# Side-chain substitutions in a minibinder against sirohydrochlorin cobaltochelatase

The binder covers a surface of sirohydrochlorin cobaltochelatase from Methanocorpusculaceae that comprises the face of a short helix, the loop leading into it, and parts of neighboring loops and a second helix. Nonpolar and charged side chains lie close together across this surface.

Target sequence: MINPAGKYYSMTKCRILLIGHGSRSGESAEVLEKTASFMQELSDHPIHHAFLEFTAPSVPEALCALKKTDAEELVVVPMLLAKGTHTEKTIPELLGLPAGEKSGSIRFADGRTVPVRCAEPLGADRRIAEILLQRAEDLSA

Starting binder, 71 residues: NEEDEAILAALPERLKILREMRDSLVKKVEAMEESGEISEEEAEAMFDKIFDVFRKLSRAVEKKMVAVFNQ

Structure prediction before any mutation:
Amino acid sequence: MINPAGKYYSMTKCRILLIGHGSRSGESAEVLEKTASFMQELSDHPIHHAFLEFTAPSVPEALCALKKTDAEELVVVPMLLAKGTHTEKTIPELLGLPAGEKSGSIRFADGRTVPVRCAEPLGADRRIAEILLQRAEDLSA
Amino acid sequence: NEEDEAILAALPERLKILREMRDSLVKKVEAMEESGEISEEEAEAMFDKIFDVFRKLSRAVEKKMVAVFNQ
């Protein structure tokens, strides 16, 4: 049970926006959407998703919807393997962040200024290595 | 303001319409390839053009949305 007097401000209403590249086909959309669903199973924060290219919703479309919520913080997570133009330029620009910045704030529909932070891409991770090795091992059956 | 609110209500619909137009053209090219009217190489070139044109159109709409967001 949430303590009305003390716990509201210690529990920031955070929303997570998972961003994928998108593709001309529908297969990458299914992967991102399923990944967002898995994230939602693991998180009390609402998980949203968007695509950079070709696939609905686009990042601006998702932001338009997010700006109507009661969020007090927005965390943007790129489902991209490594740093590149999208993580360092495209996504920050779509969020309205100053050049070279991965954090800042955005204005919501109700007039609030809500902090925004961009996470790093996946990068090298032992969990990714385990998945890839499993894919290789599957061929040995 | 009211003008900004109207713009932000309309622009997502415009993106949806652009995607529907793009997908309709893609379906036509796929049918031309399946029927043999064009080669696989010709179809790929047409897909590249279709996606490039609609990418540019969609980005123009998206830039307007972002500009309104940042006011």
């Amino acid at each position: 049970m949430i303590n009305p007097a003390g716990k509201y401000y210690s529990m920031t209403k955070c929303r997570i926006l998972l961003i994928g590249h998108g593709s001309r086909s529908g297969e990458s959309a299914e992967v991102l959407e399923k990944t967002a669903s898995f994230m939602q199973e693991l998180s009390d924060h609402p998980i949203h998703h968007a695509f950079l290219e070709f696939t609905a919703p686009s990042v601006p479309e998702a932001l338009c919807a997010l700006k109507k919520t009661d969020a007090e913080e927005l965390v943007v997570v790129p489902m991209l393997l490594a740093k590149g133009t999208h993580t360092e330029k495209t996504i920050p620009e779509l969020l309205g962040l100053p050049a070279g910045e991965k954090s800042g704030s955005i204005r919501f529909a109700d007039g609030r200024t809500v902090p925004v932070r961009c996470a790093e891409p996946l990068g090298a991770d032992r969990r990714i290595a385990e998945i890839l090795l499993q894919r290789a091992e599957d061929l040995s059956a | 303001n009211e003008e900004d609110e109207a713009i932000l209500a309309a622009l997502p619909e415009r993106l949806k319409i652009l995607r529907e137009m793009r997908d309709s053209l893609v379906k036509k090219v796929e049918a031309m390839e399946e029927s043999g009217e064009i080669s696989e190489e010709e179809a790929e070139a047409m897909f590249d053009k279709i996606f490039d044109v609609f990418r540019k159109l969609s980005r123009a709409v998206e830039k307007k949305m972002v500009a309104v967001f940042n006011q």

The binder presents two helices to the target. All structures and binding outcomes described here are computed, not measured. Each trial alters the incumbent, the best design so far, and is judged against it.

## The binder's second helix

Trial 1 introduces F69K. Binder Phe69 rests against target Pro60, Leu63, Cys64 and Lys67. The predicted effect on binding is a large reduction, and the starting design remains the incumbent. The lysine hydrogen-bonds to the Pro60 backbone and still meets Cys64 and Lys67, but loses Leu63. Placing a positive charge beside target Lys67, on an otherwise nonpolar patch, probably accounts for the loss.

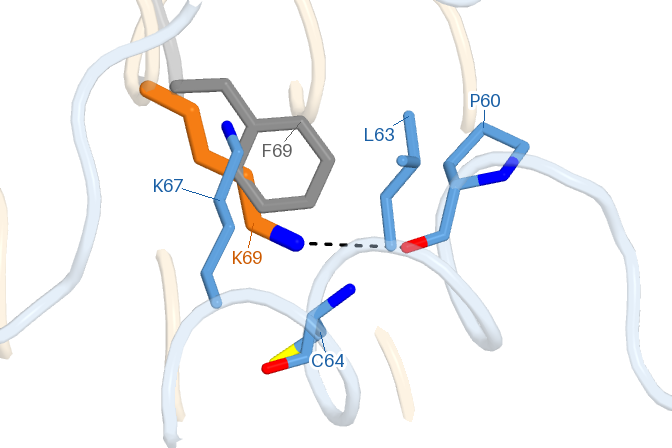
F69K beside target Pro60, Leu63, Cys64 and Lys67, with the old side chain in gray, the new one in orange and target residues in blue. Each close-up shows one of several predicted models, with close polar atoms joined by dashes; the text goes by what most predictions agree on, which may be fewer bonds.

Trial 2 makes R55K, where binder Arg55 forms a salt bridge with target Glu53. Predicted binding holds steady, and the incumbent stands. Lysine forms the same bridge, suggesting that either positive side chain serves here.

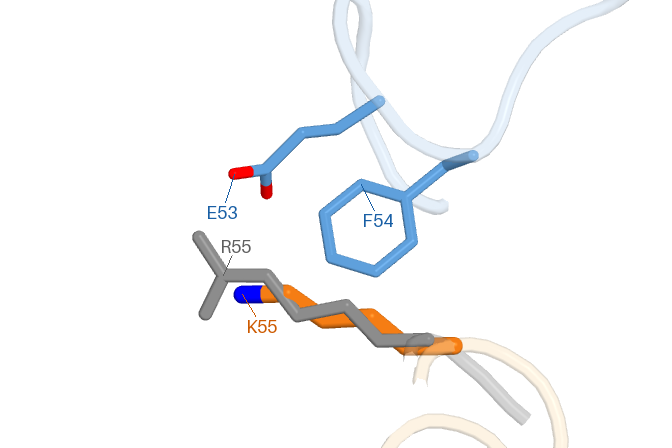
R55K with target Glu53 and Phe54.

Trial 3 tests V66A. Binder Val66 lies against target Pro60 and Leu94. The model predicts a much weaker interface, and valine is retained. Alanine makes no lasting contact; its single methyl group is probably too short to fill the space against these nonpolar residues.

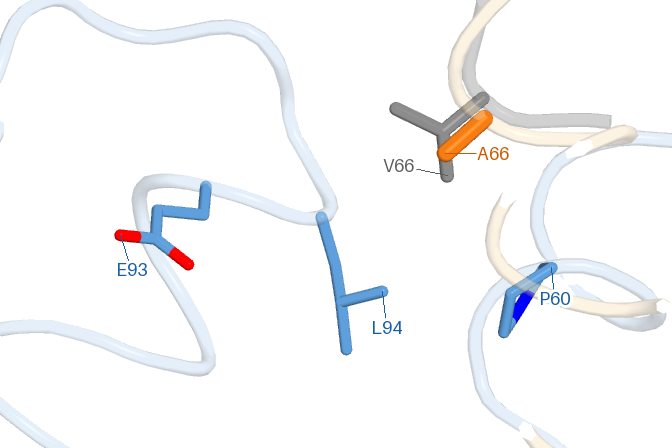
V66A with target Pro60, Glu93 and Leu94.

Trial 4 applies F47Q to binder Phe47, which only grazes target Arg24. The computed effect is neutral, and the substitution is not adopted. Glutamine makes equally marginal contact, so the aromatic ring appears to add little to the interface.

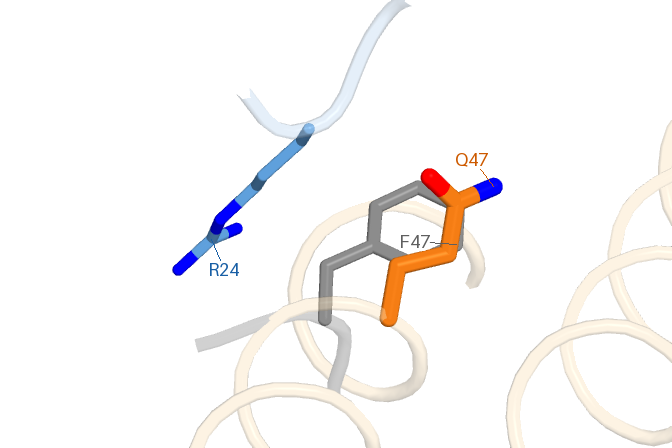
F47Q near target Arg24.

Trial 5 combines F47K and F69L, replacing the binder ring at the edge of target Arg24 and the one against target Pro60, Leu63, Cys64 and Lys67. Predicted binding improves, and the double variant becomes the incumbent. Binder Lys47 makes no persistent contact, while Leu69 sits against Pro60 and Cys64 and hydrogen-bonds through its backbone to Lys67. Binder Asn70 reaches target Gly96, and binder Glu62 loses a hydrogen bond to target Ser58. Leucine plausibly suits the nonpolar patch, but the gain cannot be assigned to either substitution alone.

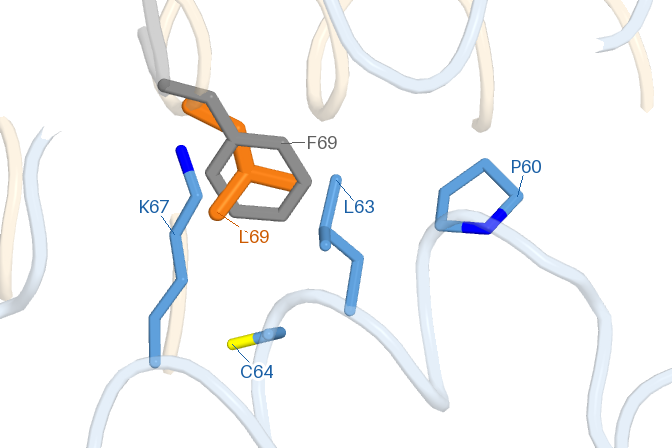
F69L with target Pro60, Leu63, Cys64 and Lys67.

## The first helix and the target loop around Phe54

Trial 6 introduces P12I. Binder Pro12, in the first helix, just brushes target Glu61. The model predicts a stronger interface, and Ile12 is carried forward. Isoleucine settles against target Cys64, adding a nonpolar contact. Removing a proline, which lacks the backbone NH used in helical hydrogen bonding, may also steady the helix.

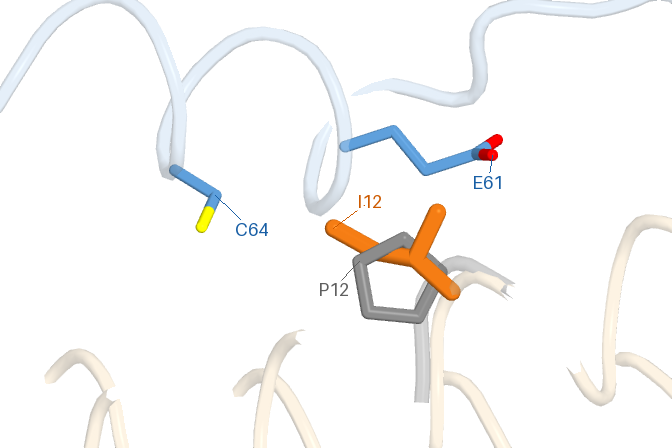
P12I with target Glu61 and Cys64.

Trial 7 makes R59K in the second helix, where binder Arg59 pairs with target Glu53. The predicted effect is an improvement, and Lys59 joins the incumbent. Lysine preserves the salt bridge and adds a hydrogen bond to the backbone of target Leu52. Its compact ammonium group may fit this part of the loop better than arginine's broad guanidinium.

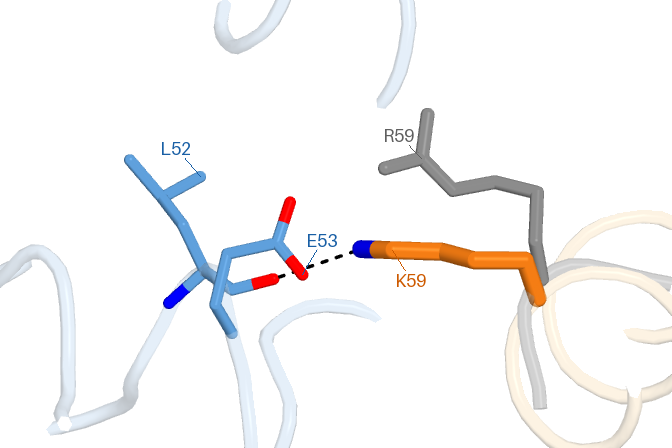
R59K with target Leu52 and Glu53.

Trial 8 tests R22I. Binder Arg22 hydrogen-bonds to the backbone of target Phe54. Computed binding worsens, and arginine stays. Isoleucine has no side-chain donor and loses touch with the target. The binder's own Phe54 now meets target Phe54, but this apparently does not make up for the hydrogen bond.

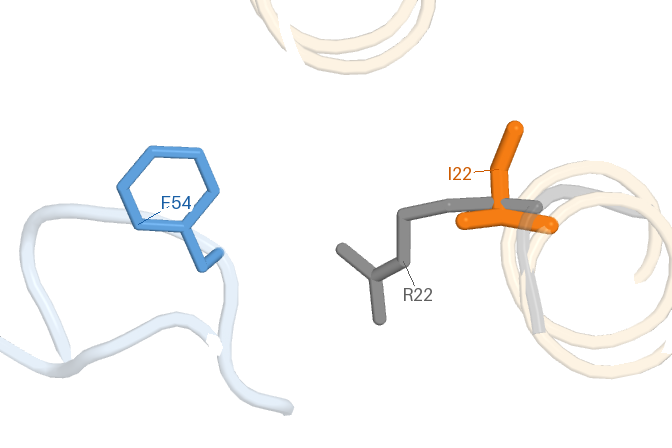
R22I near target Phe54.

Trial 9 applies L15R to binder Leu15, which leans against target Glu61. The modelled interface is greatly weakened, and the substitution is discarded. Arginine does form a salt bridge with Glu61, and binder Glu62 reaches target Leu94, but binder Ile12 loses target Cys64. The long, charged side chain probably disturbs nonpolar packing that is worth more than the added ion pair.

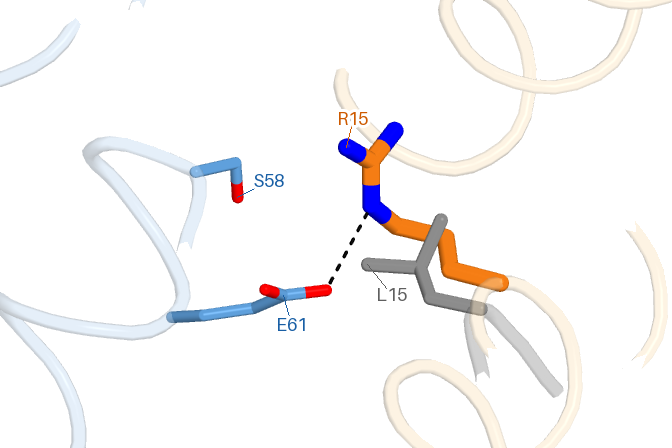
L15R with target Ser58 and Glu61.

## Around target Pro60 and Glu61

Trial 10 introduces M65K. Binder Met65 covers target Pro60 and Glu61. The predicted effect is a large reduction in binding, leaving the incumbent unchanged. The variant cannot be placed reliably on the target, so its contacts are unknown. One plausible cause is the cost of burying a charge against Pro60, even with acidic Glu61 nearby.

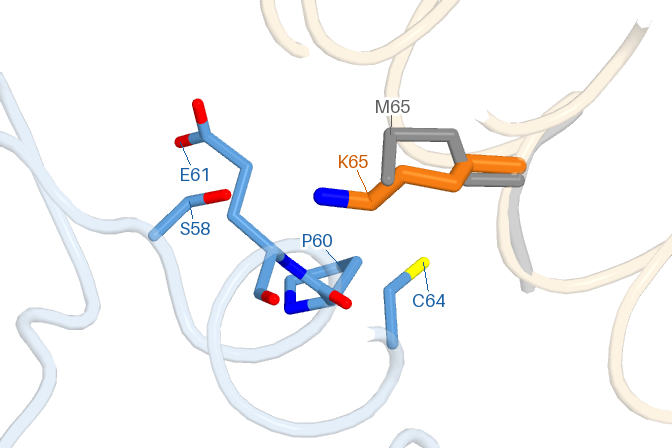
M65K, with the variant laid onto the earlier design's pose, beside target Ser58, Pro60, Glu61 and Cys64.

Trial 11 pairs E62I with L69Y. Binder Glu62 contacts target Ser58 and Pro60, while binder Leu69 meets target Pro60, Cys64 and Lys67. Predicted binding worsens, and neither substitution is kept. Ile62 retains only Pro60; Tyr69 lies instead against target Leu63 and Leu94, hydrogen-bonding to the latter's backbone. Binder Val66 shifts from Pro60 to Leu94, and binder Ile12 gains Glu61, but binder Met65 loses Glu61 and binder Lys59 loses its bond to target Leu52. The second helix seems to sit differently, although either substitution could be responsible.

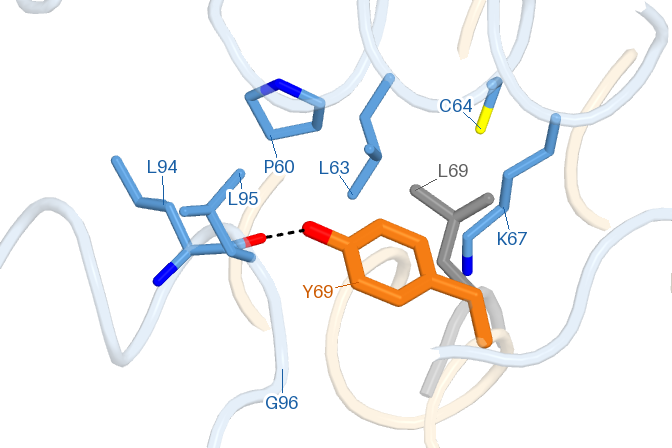
L69Y with target Pro60, Leu63, Cys64, Lys67 and Leu94.

Trial 12 makes R19Y. Binder Arg19 rests on target Ala56 and forms a salt bridge with target Glu61. The model predicts a weaker interface, and Arg19 is retained. Tyrosine contacts Ala56 and the adjacent Thr55, but this added packing apparently cannot replace the ion pair.

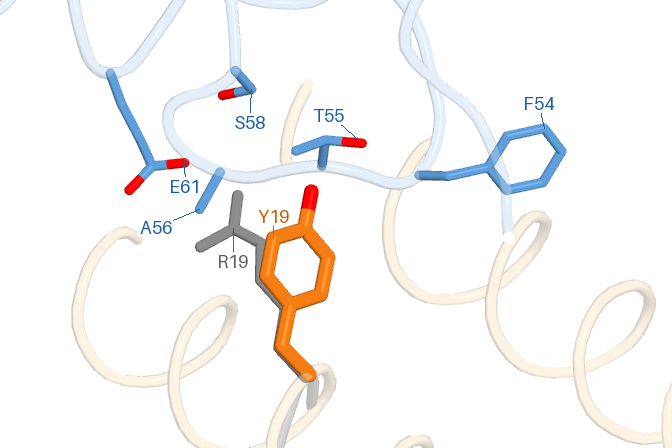
R19Y with target Thr55, Ala56 and Glu61.

Trial 13 tests E62Q on its own, at the binder position facing target Ser58 and Pro60. The computed effect is neutral, and the incumbent stands. Glutamine keeps both contacts, which suggests that the shape of this polar side chain matters more than its charge.

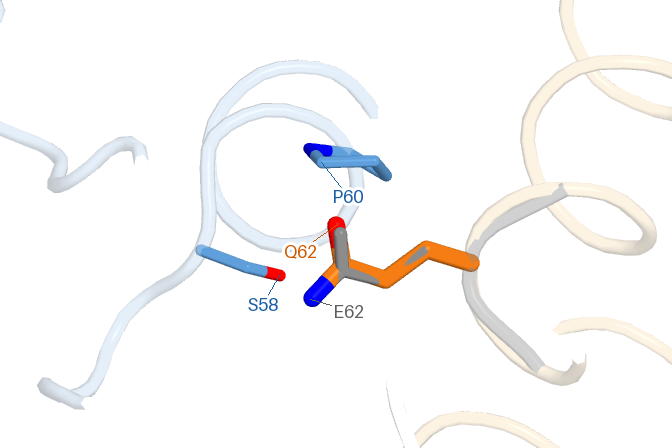
E62Q with target Ser58 and Pro60.

Trial 14 applies R19V, again replacing the binder arginine that spans target Ala56 and Glu61. Predicted binding declines, and valine is not adopted. It maintains contact with neither residue. As with tyrosine, the missing salt bridge is a likely cause, and here the packing is lost too.

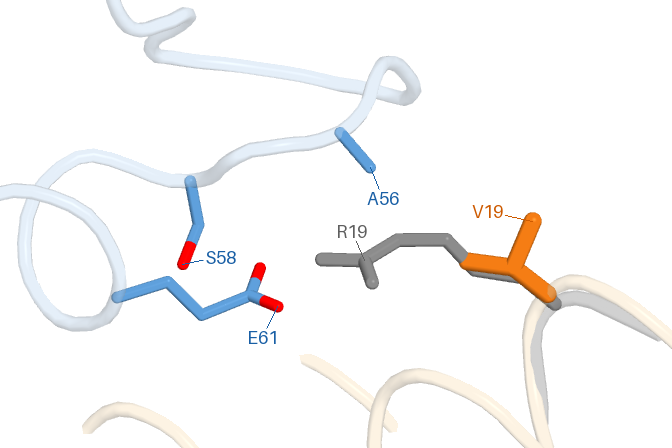
R19V with target Ala56, Ser58 and Glu61.

Trial 15 introduces M65I in place of the binder methionine over target Pro60 and Glu61. The model predicts an interface of about the same strength, and Met65 stays. Isoleucine keeps Pro60 but not Glu61, which binder Ile12 picks up, while binder Leu69 trades Pro60 for target Leu63. Taken with M65K, this suggests that the position needs nonpolar character but allows some variation in shape.

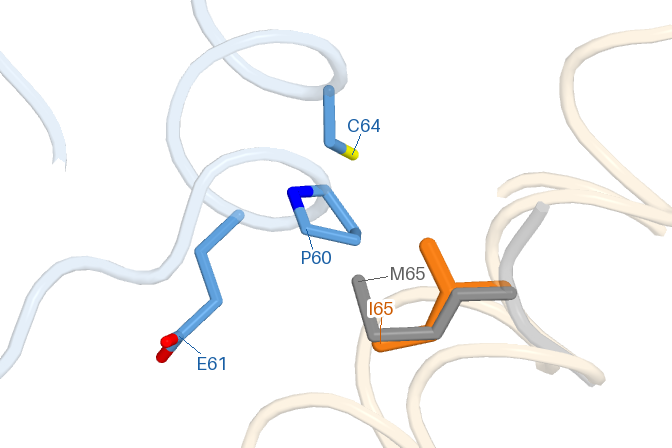
M65I with target Pro60, Glu61 and Cys64.

## Polar contacts around the rim

Trial 16 combines E5K and R22E. Binder Glu5 forms a salt bridge with target Lys68, and binder Arg22 bonds to the backbone of target Phe54. The predicted effect is a large reduction, and both substitutions are dropped. Neither new residue holds a target contact. Binder Asp48 also loses target Arg24 and binder Phe51 loses target Phe54, although binder Asn70 gains a hydrogen bond to the backbone of target Glu93. Each charge reversal removes a polar interaction and could contribute, but their shares cannot be separated.

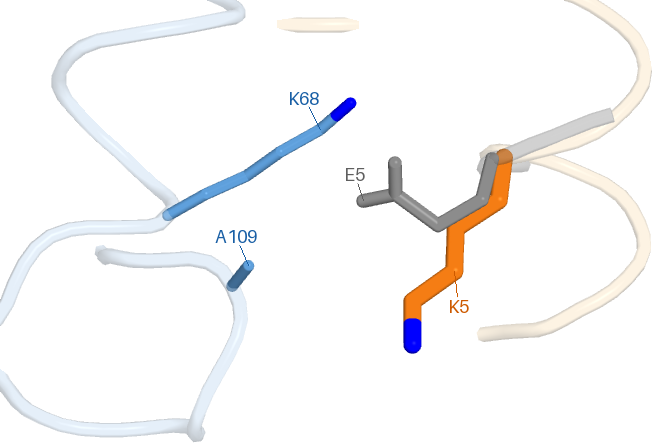
E5K with target Lys68 and Ala109.

Trial 17 makes K59Y. Binder Lys59 engages both target Glu53 and the backbone of target Leu52. Computed binding worsens, and lysine is kept. Tyrosine gives up both interactions and only skims target Glu93 and Leu94. Binder Val66 gains Leu94, but binder Arg55 loses its own bridge to Glu53. Leaving that carboxylate without either positive partner probably explains the decline.

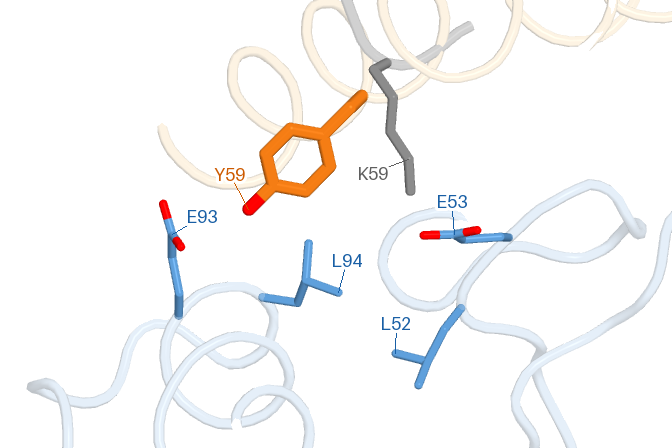
K59Y with target Leu52, Glu53, Glu93 and Leu94.

Trial 18 tests R19E, reversing the charge of the binder residue that meets target Ala56 and Glu61. The modelled interface weakens, and the incumbent is unchanged. Glutamate makes only fleeting contact with Ala56 and cannot pair with Glu61. Tyrosine, valine and glutamate all forfeit this salt bridge, making its loss the simplest shared explanation.

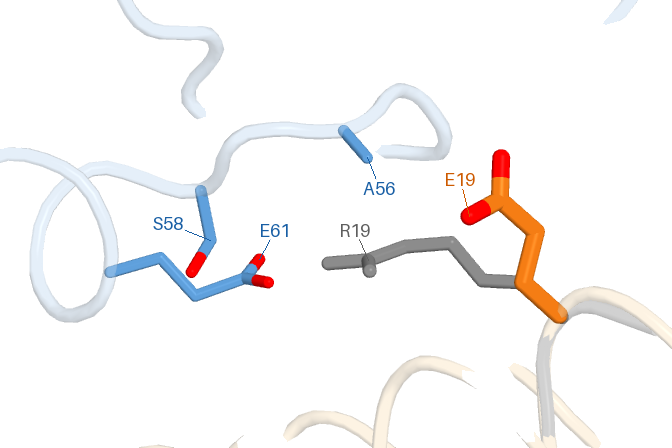
R19E with target Ala56, Ser58 and Glu61.

## What the target surface favors

The best design is the incumbent established in trial 7, carrying P12I, F47K, R59K and F69L. It is predicted to bind much better than the starting design, and its interface is modelled with confidence.

Final binder: NEEDEAILAALIERLKILREMRDSLVKKVEAMEESGEISEEEAEAMKDKIFDVFRKLSKAVEKKMVAVLNQ

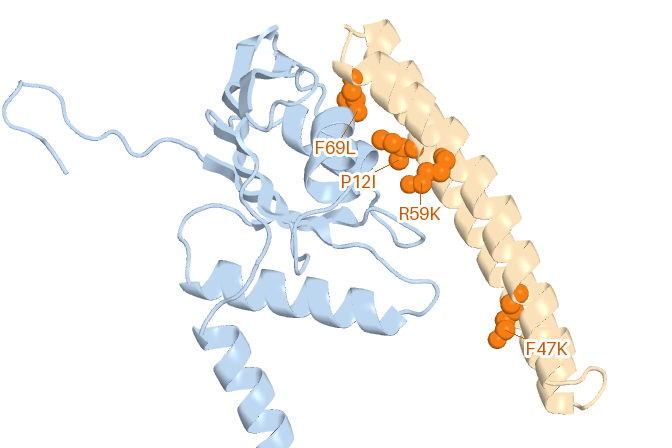
The final complex, with the target in pale blue, the binder in pale orange and side chains that differ from the start as orange spheres.

The predictions favor a nonpolar center over target Pro60, Glu61 and Cys64. On the binder, this means isoleucine at 12, leucine at 15, methionine or isoleucine at 65, valine at 66, and leucine at 69, although the last is adopted only together with Lys47. Binder Leu8 adds a contact with target Cys64, and binder Phe51 covers target Arg24 and Phe54; neither is varied here.

Around this center, the predictions favor positive side chains with specific partners: binder Arg19 for target Glu61, Arg22 for the target Phe54 backbone, arginine or lysine at 55 for target Glu53, and Lys59 for both Glu53 and the target Leu52 backbone. Binder Glu5 and Asp48 complement target Lys68 and Arg24, though their individual contributions are untested. Binder position 62 accepts glutamate or glutamine, and position 47 appears permissive.

The changes to avoid, on these predictions, are a positive charge at binder position 15, 65 or 69, shortening Val66 to alanine, and giving up the positive side chain at 19, 22 or 59.